# Side-chain replacements in a minibinder against maestro heat-like repeat-containing protein family member 2B

The target is maestro heat-like repeat-containing protein family member 2B from Durocryptodira, possibly a single domain of it.

Target sequence: MSKVKISGFVSCLKDYHHGTRGKTRCTLMLTYSNVAVHAPKEQLLSRVEADITGNVIHHYRTSCQDMHLKLTLIQNVTEISCAILETTDSQEFEFSYKLELLGYMLDFIKKEPLDSLASPVRYKAILAIRHLSKLKPSLTLEENP

Starting binder: NMRKISKKFAKYLQKYIKLNDEQIEIPKTESKKSPKAKKIIKKLRKTLNIVSKLYDEIVKEKKKSQ

Here is the predicted structure of the unmutated complex.
């Protein structure tokens, strides 16, 4: 048993006990999107809105919205969007949270310092938007043939 | 009306994404105060404001049709 492994374990416990309010909420939110990533694809679309996305948004809205929580929501959007896109029925599924989540991503980008060329929040939010934009309902003229 | 707004939104969102990709290509050694960096930052800000305004119009129009 090495001292390095014991030290790492103790450090994790200290972080859990001393600085956990924001980290605990972020861990809960990421658990929801992890469920989306690993869910049987046949069951995902029926649960993704109420059981996953609704809970993520609830936790976001009821917590202090610091950088860690924003980055967590961005990761949630990316993982949920990708999980939906991997289903065979994604072209027939209209994601009711698409517009609301897009709004959060745009707001995060807008609130970043305008002269920051390498903002991780802006960069990751744009990536989330790329995935989210592929979901229905479409925002193009071709959405209404 | 909704189709017109949605078309503009998609156009300016794609423009914003393209501008952000161009900003990433600026060499890190180049000063943030350079004319090139300032021009791109100004375009990013202007385009983002347009995207945000169009987003608000879409939300407003969707509430009317519900």
């Amino acid at each position: 048993m090495s001292k390095v492994k014991i030290s790492g374990f103790v450090s994790c416990l200290k972080d859990y006990h001393h600085g956990t309010r924001g980290k605990t909420r972020c861990t809960l939110m990421l658990t929801y999107s992890n469920v989306a990533v690993h869910a049987p694809k046949e069951q995902l679309l029926s649960r993704v809105e109420a059981d996953i996305t609704g809970n993520v948004i609830h936790h976001y809205r009821t917590s202090c919205q610091d950088m860690h929580l924003k980055l967590t929501l961005i990761q949630n959007v990316t993982e949920i969007s990708c999980a939906i896109l991997e289903t065979t029925d994604s072209q027939e599924f209209e994601f009711s949270y698409k517009l609301e989540l897009l709004g959060y991503m745009l707001d995060f980008i807008k609130k970043e310092p305008l002269d920051s060329l390498a903002s991780p929040v802006r960069y990751k939010a744009i990536l989330a938007i790329r995935h989210l934009s592929k979901l229905k309902p479409s925002l193009t003229l071709e959405e209404n043939p | 009306n909704m189709r017109k707004i949605s078309k503009k939104f998609a156009k300016y969102l794609q423009k914003y994404i393209k501008l952000n990709d161009e900003q990433i290509e600026i060499p890190k050694t180049e000063s943030k105060k350079s004319p090139k960096a300032k021009k791109i930052i100004k375009k990013l800000r202007k385009t983002l404001n347009i995207v945000s305004k169009l987003y608000d119009e879409i939300v407003k129009e969707k509430k009317k049709s519900q």

Every structure and binding effect described here is a computational prediction, not a measurement.

## The second helix and its target partners

The first mutant changes binder isoleucine 41 to valine, and predicted binding improves. In the binder's second helix, Ile41 rests against target loop residues Asp115 and Leu117, whereas valine meets Leu114 and Asp115. Binder Gln23 also gains hydrogen bonds to the target's Leu114 backbone and Arg122, so the smaller side chain may let the loop settle closer. This mutant becomes the parent sequence, on which further replacements are made.

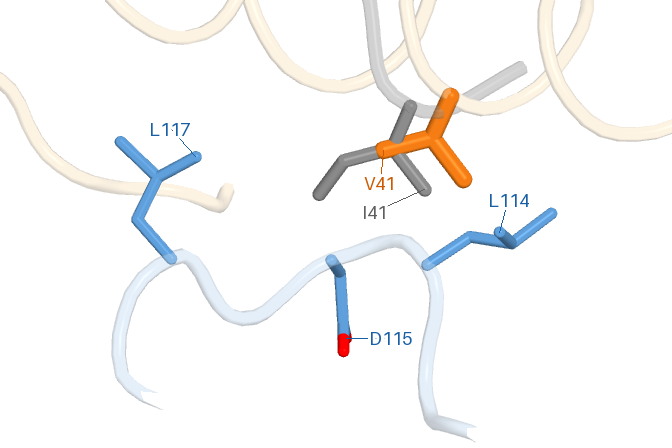
Isoleucine 41 to valine near target Leu114, Asp115 and Leu117, with the old side chain gray, the new one orange and target residues blue. Each close-up shows one of several predicted models, with close polar atoms joined by dashes; a bond that most other predictions lack is treated as absent in the text.

Replacing tyrosine 55 with glutamine is predicted to be very unfavorable. This second-helix tyrosine covers target Leu99, Gly103 and Leu106 and hydrogen-bonds to the Leu99 backbone. The mutant cannot be placed reliably on the target, which suggests that the ring is an anchor.

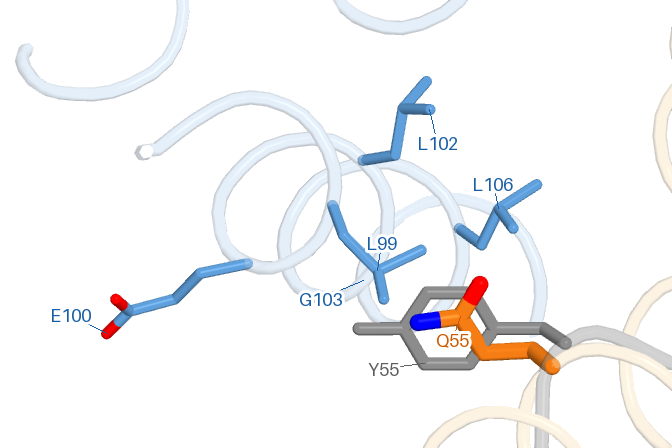
Tyrosine 55 to glutamine near target Leu99, Gly103 and Leu106.

## The first helix and the interface edges

With aspartate 21 changed to glutamate, binding is presumably reduced. Both acids form a salt bridge from the first helix to target Arg130, so the contacts do not explain the loss.

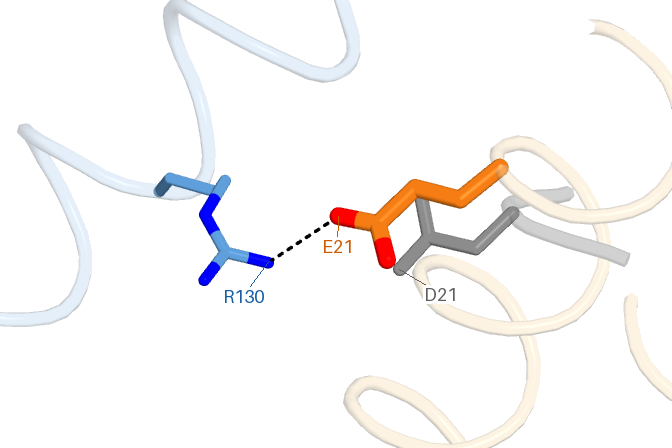
Aspartate 21 to glutamate near target Arg130.

The next mutant combines lysine 11 to phenylalanine, glutamine 23 to phenylalanine and valine 51 to threonine, and predicted binding worsens. In the first helix, neither residue at 11 steadily engages the target, while Phe23 exchanges glutamine's hydrogen bonds for contact with target Leu117. Thr51, in the second helix, still meets target Leu106 but is more polar than valine. Binder Phe9 also loses target Leu102. No single cause is isolated.

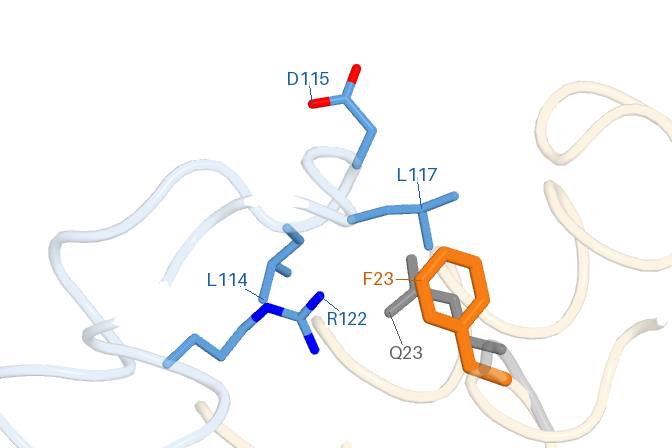
Glutamine 23 to phenylalanine near target Leu114, Leu117 and Arg122.

Serine 6 to methionine, glutamine 23 to histidine and valine 41 to isoleucine are together very unfavorable in the model. Early in the first helix, Met6 leans on target Leu139, which serine only grazes. His23 and Ile41 both meet target Leu117, but the hydrogen bonds from position 23 vanish, and Ile41 lacks valine's contact with target Asp115. A poorer fit at this loop may be responsible.

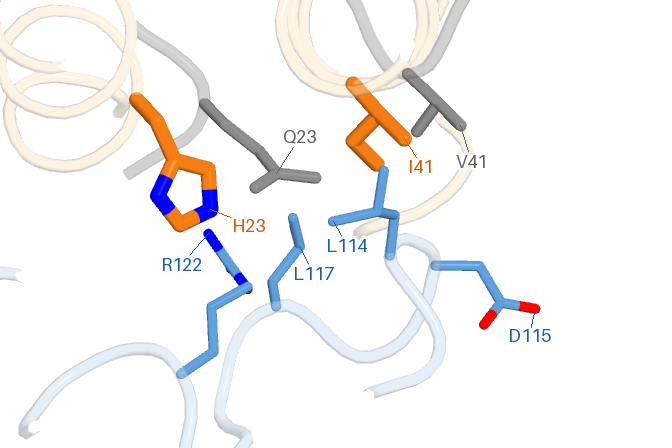
Glutamine 23 to histidine and valine 41 to isoleucine near target Leu114, Asp115, Leu117 and Arg122.

With serine 6 to aspartate, lysine 7 to alanine and tyrosine 55 to proline applied, binding is presumably much reduced, and no dependable complex emerges. The original first-helix residues only skim target Leu139, Thr140 and Glu142. Proline is the likeliest cause, since it removes the ring and tends to break helices.

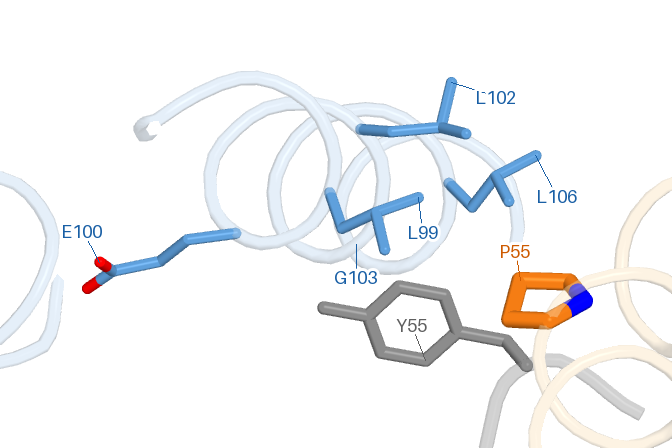
Tyrosine 55 to proline near target Leu99, Gly103 and Leu106.

For arginine 3 to histidine, alanine 10 to valine and arginine 45 to glutamate, predicted binding worsens. In the first helix, His3 brushes target Thr140 and Leu141 where arginine has no steady partner, and Val10 reaches target Leu139 where alanine skims Thr140. Second-helix Glu45 keeps arginine's contact with target Leu114. These contacts leave the decline unexplained.

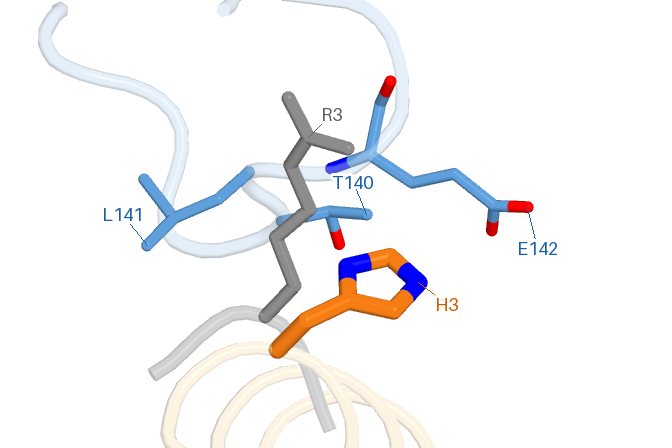
Arginine 3 to histidine near target Thr140, Leu141 and Glu142.

Isoleucine 17 to glutamate, glutamine 23 to tryptophan and isoleucine 58 to tyrosine are jointly predicted to be very unfavorable, leaving the binder's placement uncertain. In the parent sequence, first-helix Ile17 lies against target Ile126 and Arg130, and second-helix Ile58 against target Leu99. Charge at a greasy site, added bulk or the loss of Gln23's hydrogen bonds could each contribute.

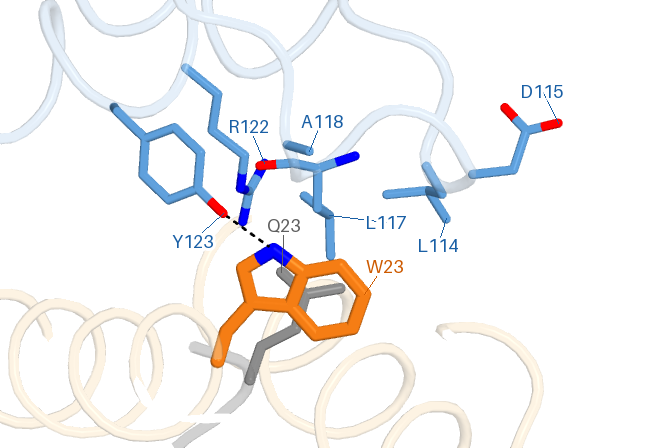
Glutamine 23 to tryptophan near target Leu114, Leu117, Arg122 and Tyr123.

With arginine 3 to asparagine, arginine 45 to glutamine and tyrosine 55 to histidine applied, binding is presumably reduced. Asn3 grazes target Leu141, Gln45 retains target Leu114, and binder Ala10 gains target Leu139. His55 keeps tyrosine's contacts and adds a hydrogen bond to the target's Gly103 backbone. Its smaller, more polar ring may cover the leucines less well, though the other replacements could also matter.

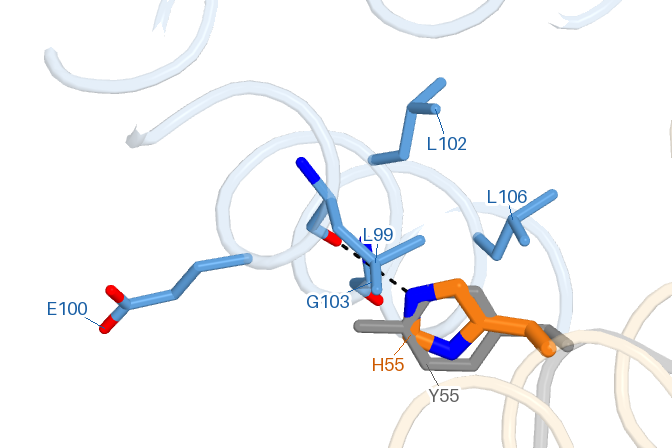
Tyrosine 55 to histidine near target Leu99, Gly103 and Leu106.

When serine 6 to methionine, lysine 7 to arginine and glutamine 23 to histidine are combined, predicted binding worsens. Met6 and binder Ala10 meet target Leu139, and Arg7 reaches target Leu141. However, His23 again lacks glutamine's hydrogen bonds, binder Val41 loses target Leu114 and Asp115, and binder Phe9 loses target Leu102. The gains at the edge apparently cannot offset these losses.

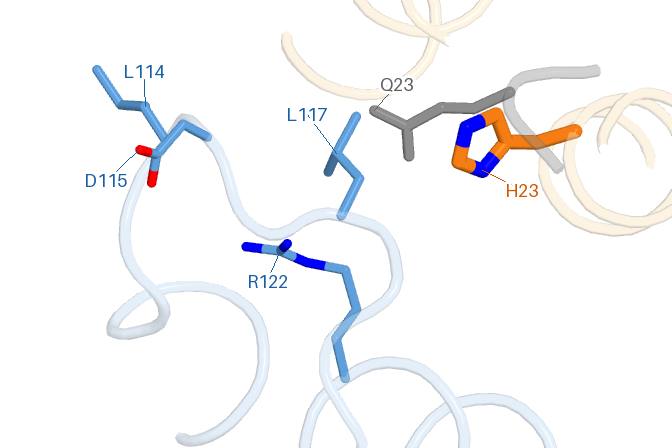
Glutamine 23 to histidine near target Leu114, Asp115, Leu117 and Arg122.

## Facing target Arg122 and Arg130

Replacing isoleucine 17 with leucine is predicted to be favorable. Leucine gives up isoleucine's contact with target Ile126 but stays against target Arg130, which now hydrogen-bonds to the binder's backbone at this position. Leucine's different branching and its preference for helices may permit this arrangement. The mutant becomes the parent sequence.

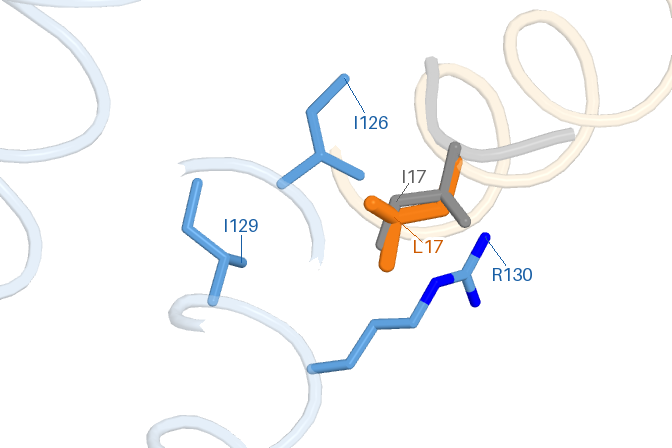
Isoleucine 17 to leucine near target Ile126, Ile129 and Arg130.

With glutamine 23 changed to arginine, binding is presumably much reduced. Arginine keeps contact with target Leu117 but loses the hydrogen bonds to the target's Leu114 backbone and Arg122. Binder Tyr16, Asn20 and Val41 also lose their links to target Ile109, Arg122 and Leu114, respectively. An uncompensated positive charge near Arg122 may be unsettling the region.

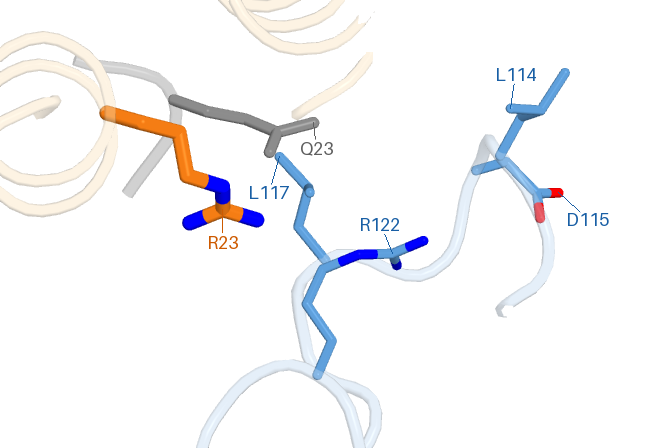
Glutamine 23 to arginine near target Leu114, Leu117 and Arg122.

For asparagine 20 to glutamate, glutamine 23 to arginine and serine 65 to asparagine together, predicted binding improves. In the first helix, Glu20 turns asparagine's hydrogen bond with target Arg122 into a salt bridge and still touches target Ile126. Arg23 now hydrogen-bonds to the target's Leu114 and Ser116 backbone, despite lying near the like-charged Arg122. Binder Leu17 gains target Ile129, while binder Tyr16 loses Ile126.

Position 65, at the end of the second helix, has no steady partner before or after. Since Arg23 alone fares badly, Glu20 plausibly balances its charge, although glutamate is never tested alone. All three replacements enter the parent sequence.

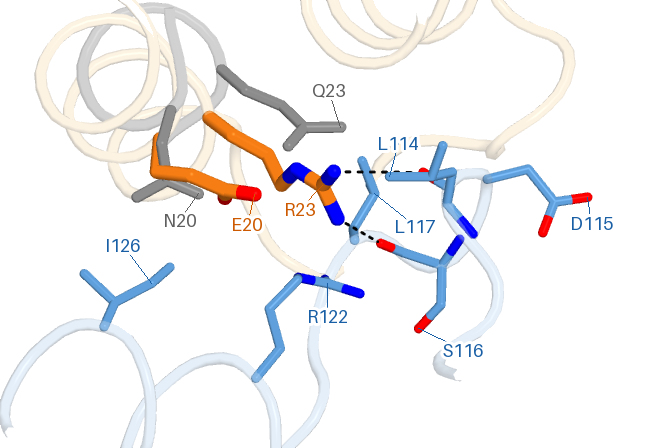
Asparagine 20 to glutamate and glutamine 23 to arginine near target Leu114, Ser116, Arg122 and Ile126.

## Along both binder helices

Serine 52 to isoleucine has essentially no predicted effect. In the second helix, isoleucine settles against target Lys110, which serine only brushes, but binder loop residue Lys32 loses contact with target Asp115. The two changes may cancel, and the replacement is not kept.

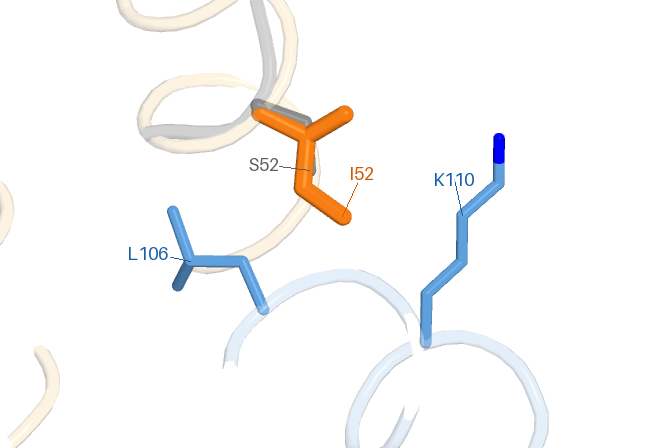
Serine 52 to isoleucine near target Leu106 and Lys110.

With tyrosine 55 to glutamine applied to the current parent sequence, binding is presumably much reduced. Glutamine keeps the hydrogen bond to the target's Leu99 backbone and touches Gly103, but no longer covers Leu99 or Leu106. Binder Leu17 also loses its hydrogen bond with target Arg130, and binder Ile24 loses target Tyr123. The hydrogen bond alone seems a poor substitute for the ring's nonpolar surface.

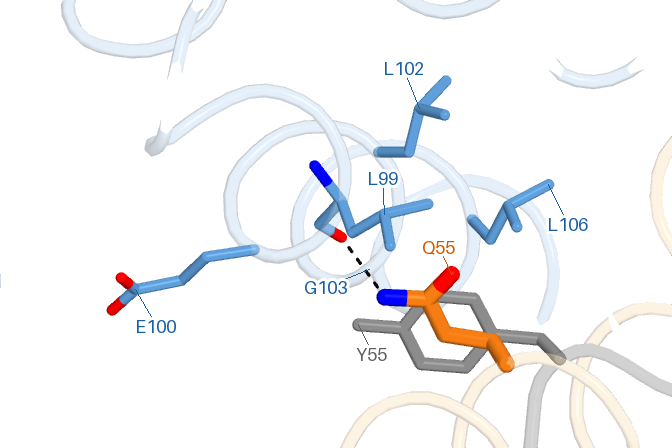
Tyrosine 55 to glutamine near target Leu99, Gly103 and Leu106.

For serine 6 to methionine, glutamate 20 to tyrosine and tyrosine 55 to glutamine, predicted binding worsens sharply. Met6 meets target Leu99, while Gln55 again leaves the leucines uncovered. Tyr20 lies against target Leu117, Arg122 and Ile126 without a salt bridge, and binder Arg23 loses its hydrogen bonds to the loop. This fits a supporting role for Glu20, but Gln55 alone already causes a large decline.

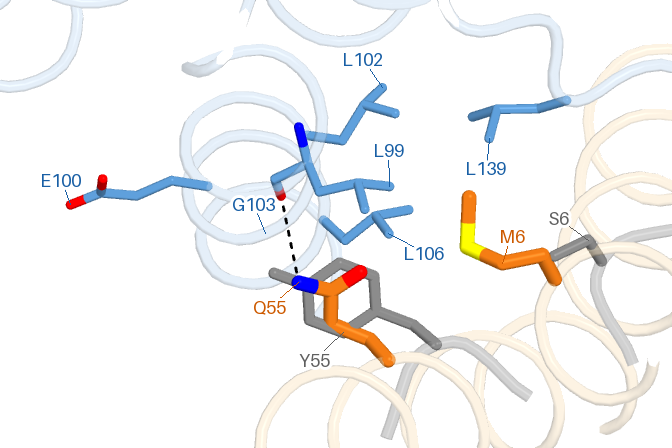
Tyrosine 55 to glutamine and serine 6 to methionine near target Leu99, Leu106 and Leu139.

Arginine 3 to tyrosine, phenylalanine 9 to valine and arginine 23 to phenylalanine are together predicted to be very unfavorable, and yield no trustworthy complex. In the parent sequence, Arg3 touches target Leu141, and first-helix Phe9 spans target Leu102, Leu106 and Leu139. Valine is probably too short to do so, and Phe23 cannot supply arginine's hydrogen bonds, but their effects cannot be separated.

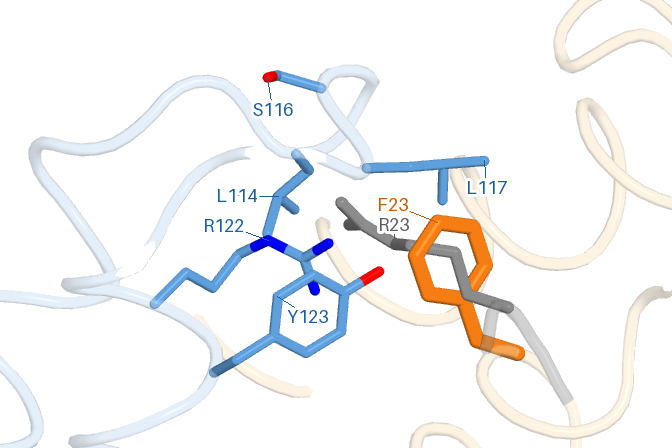
Arginine 23 to phenylalanine near target Leu114, Ser116, Leu117 and Arg122.

With arginine 45 changed to glycine, binding is presumably maintained. Glycine only skims target Leu114, which arginine leans on, and binder Lys32 loses contact with target Asp115. The long side chain appears dispensable, but the parent sequence stays unchanged.

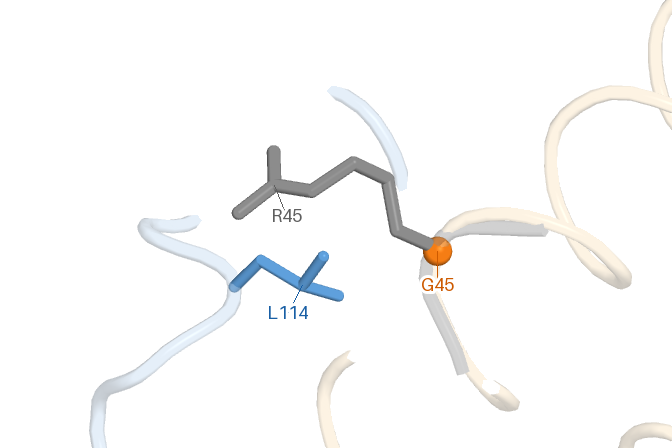
Arginine 45 to glycine near target Leu114.

## What the target asks of a binder

The best design carries Leu17, Glu20, Arg23, Val41 and Asn65. It is predicted to bind far better than the starting binder, and its interface is modelled with confidence.

Final binder: NMRKISKKFAKYLQKYLKLEDERIEIPKTESKKSPKAKKIVKKLRKTLNIVSKLYDEIVKEKKKNQ

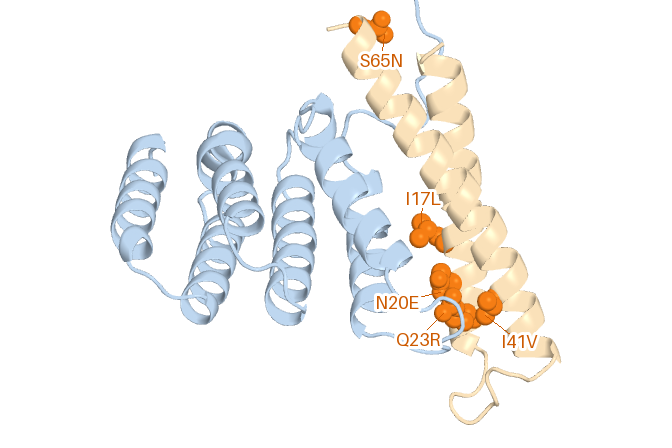
The final complex, with the target pale blue, the binder pale orange and side chains that differ from the start as orange spheres.

The predictions favor broad nonpolar cover over the target's leucine patch. Binder Tyr55 has the strongest support, covering target Leu99, Gly103 and Leu106 while hydrogen-bonding to the backbone. Binder Phe9, Val51 and Ile58 extend this surface, and binder Leu13, Tyr16 and Leu48 cover target Ile129 and Ile109, though none of these is tested alone.

At the target's loop from Leu114 to Leu117, the predictions favor a compact valine at binder position 41 and a hydrogen-bond donor at 23, either glutamine or arginine accompanied by Glu20. The target's arginines suit acidic partners, with binder Glu20 facing Arg122 and binder Asp21 facing Arg130, next to a leucine at 17. Binder positions 45 and 52 appear more tolerant.

The predictions argue against giving up Tyr55, lengthening Asp21 to glutamate or introducing Arg23 by itself. Rings at position 23 and methionine at 6 appear only in mutants that fare worse, although always alongside other replacements.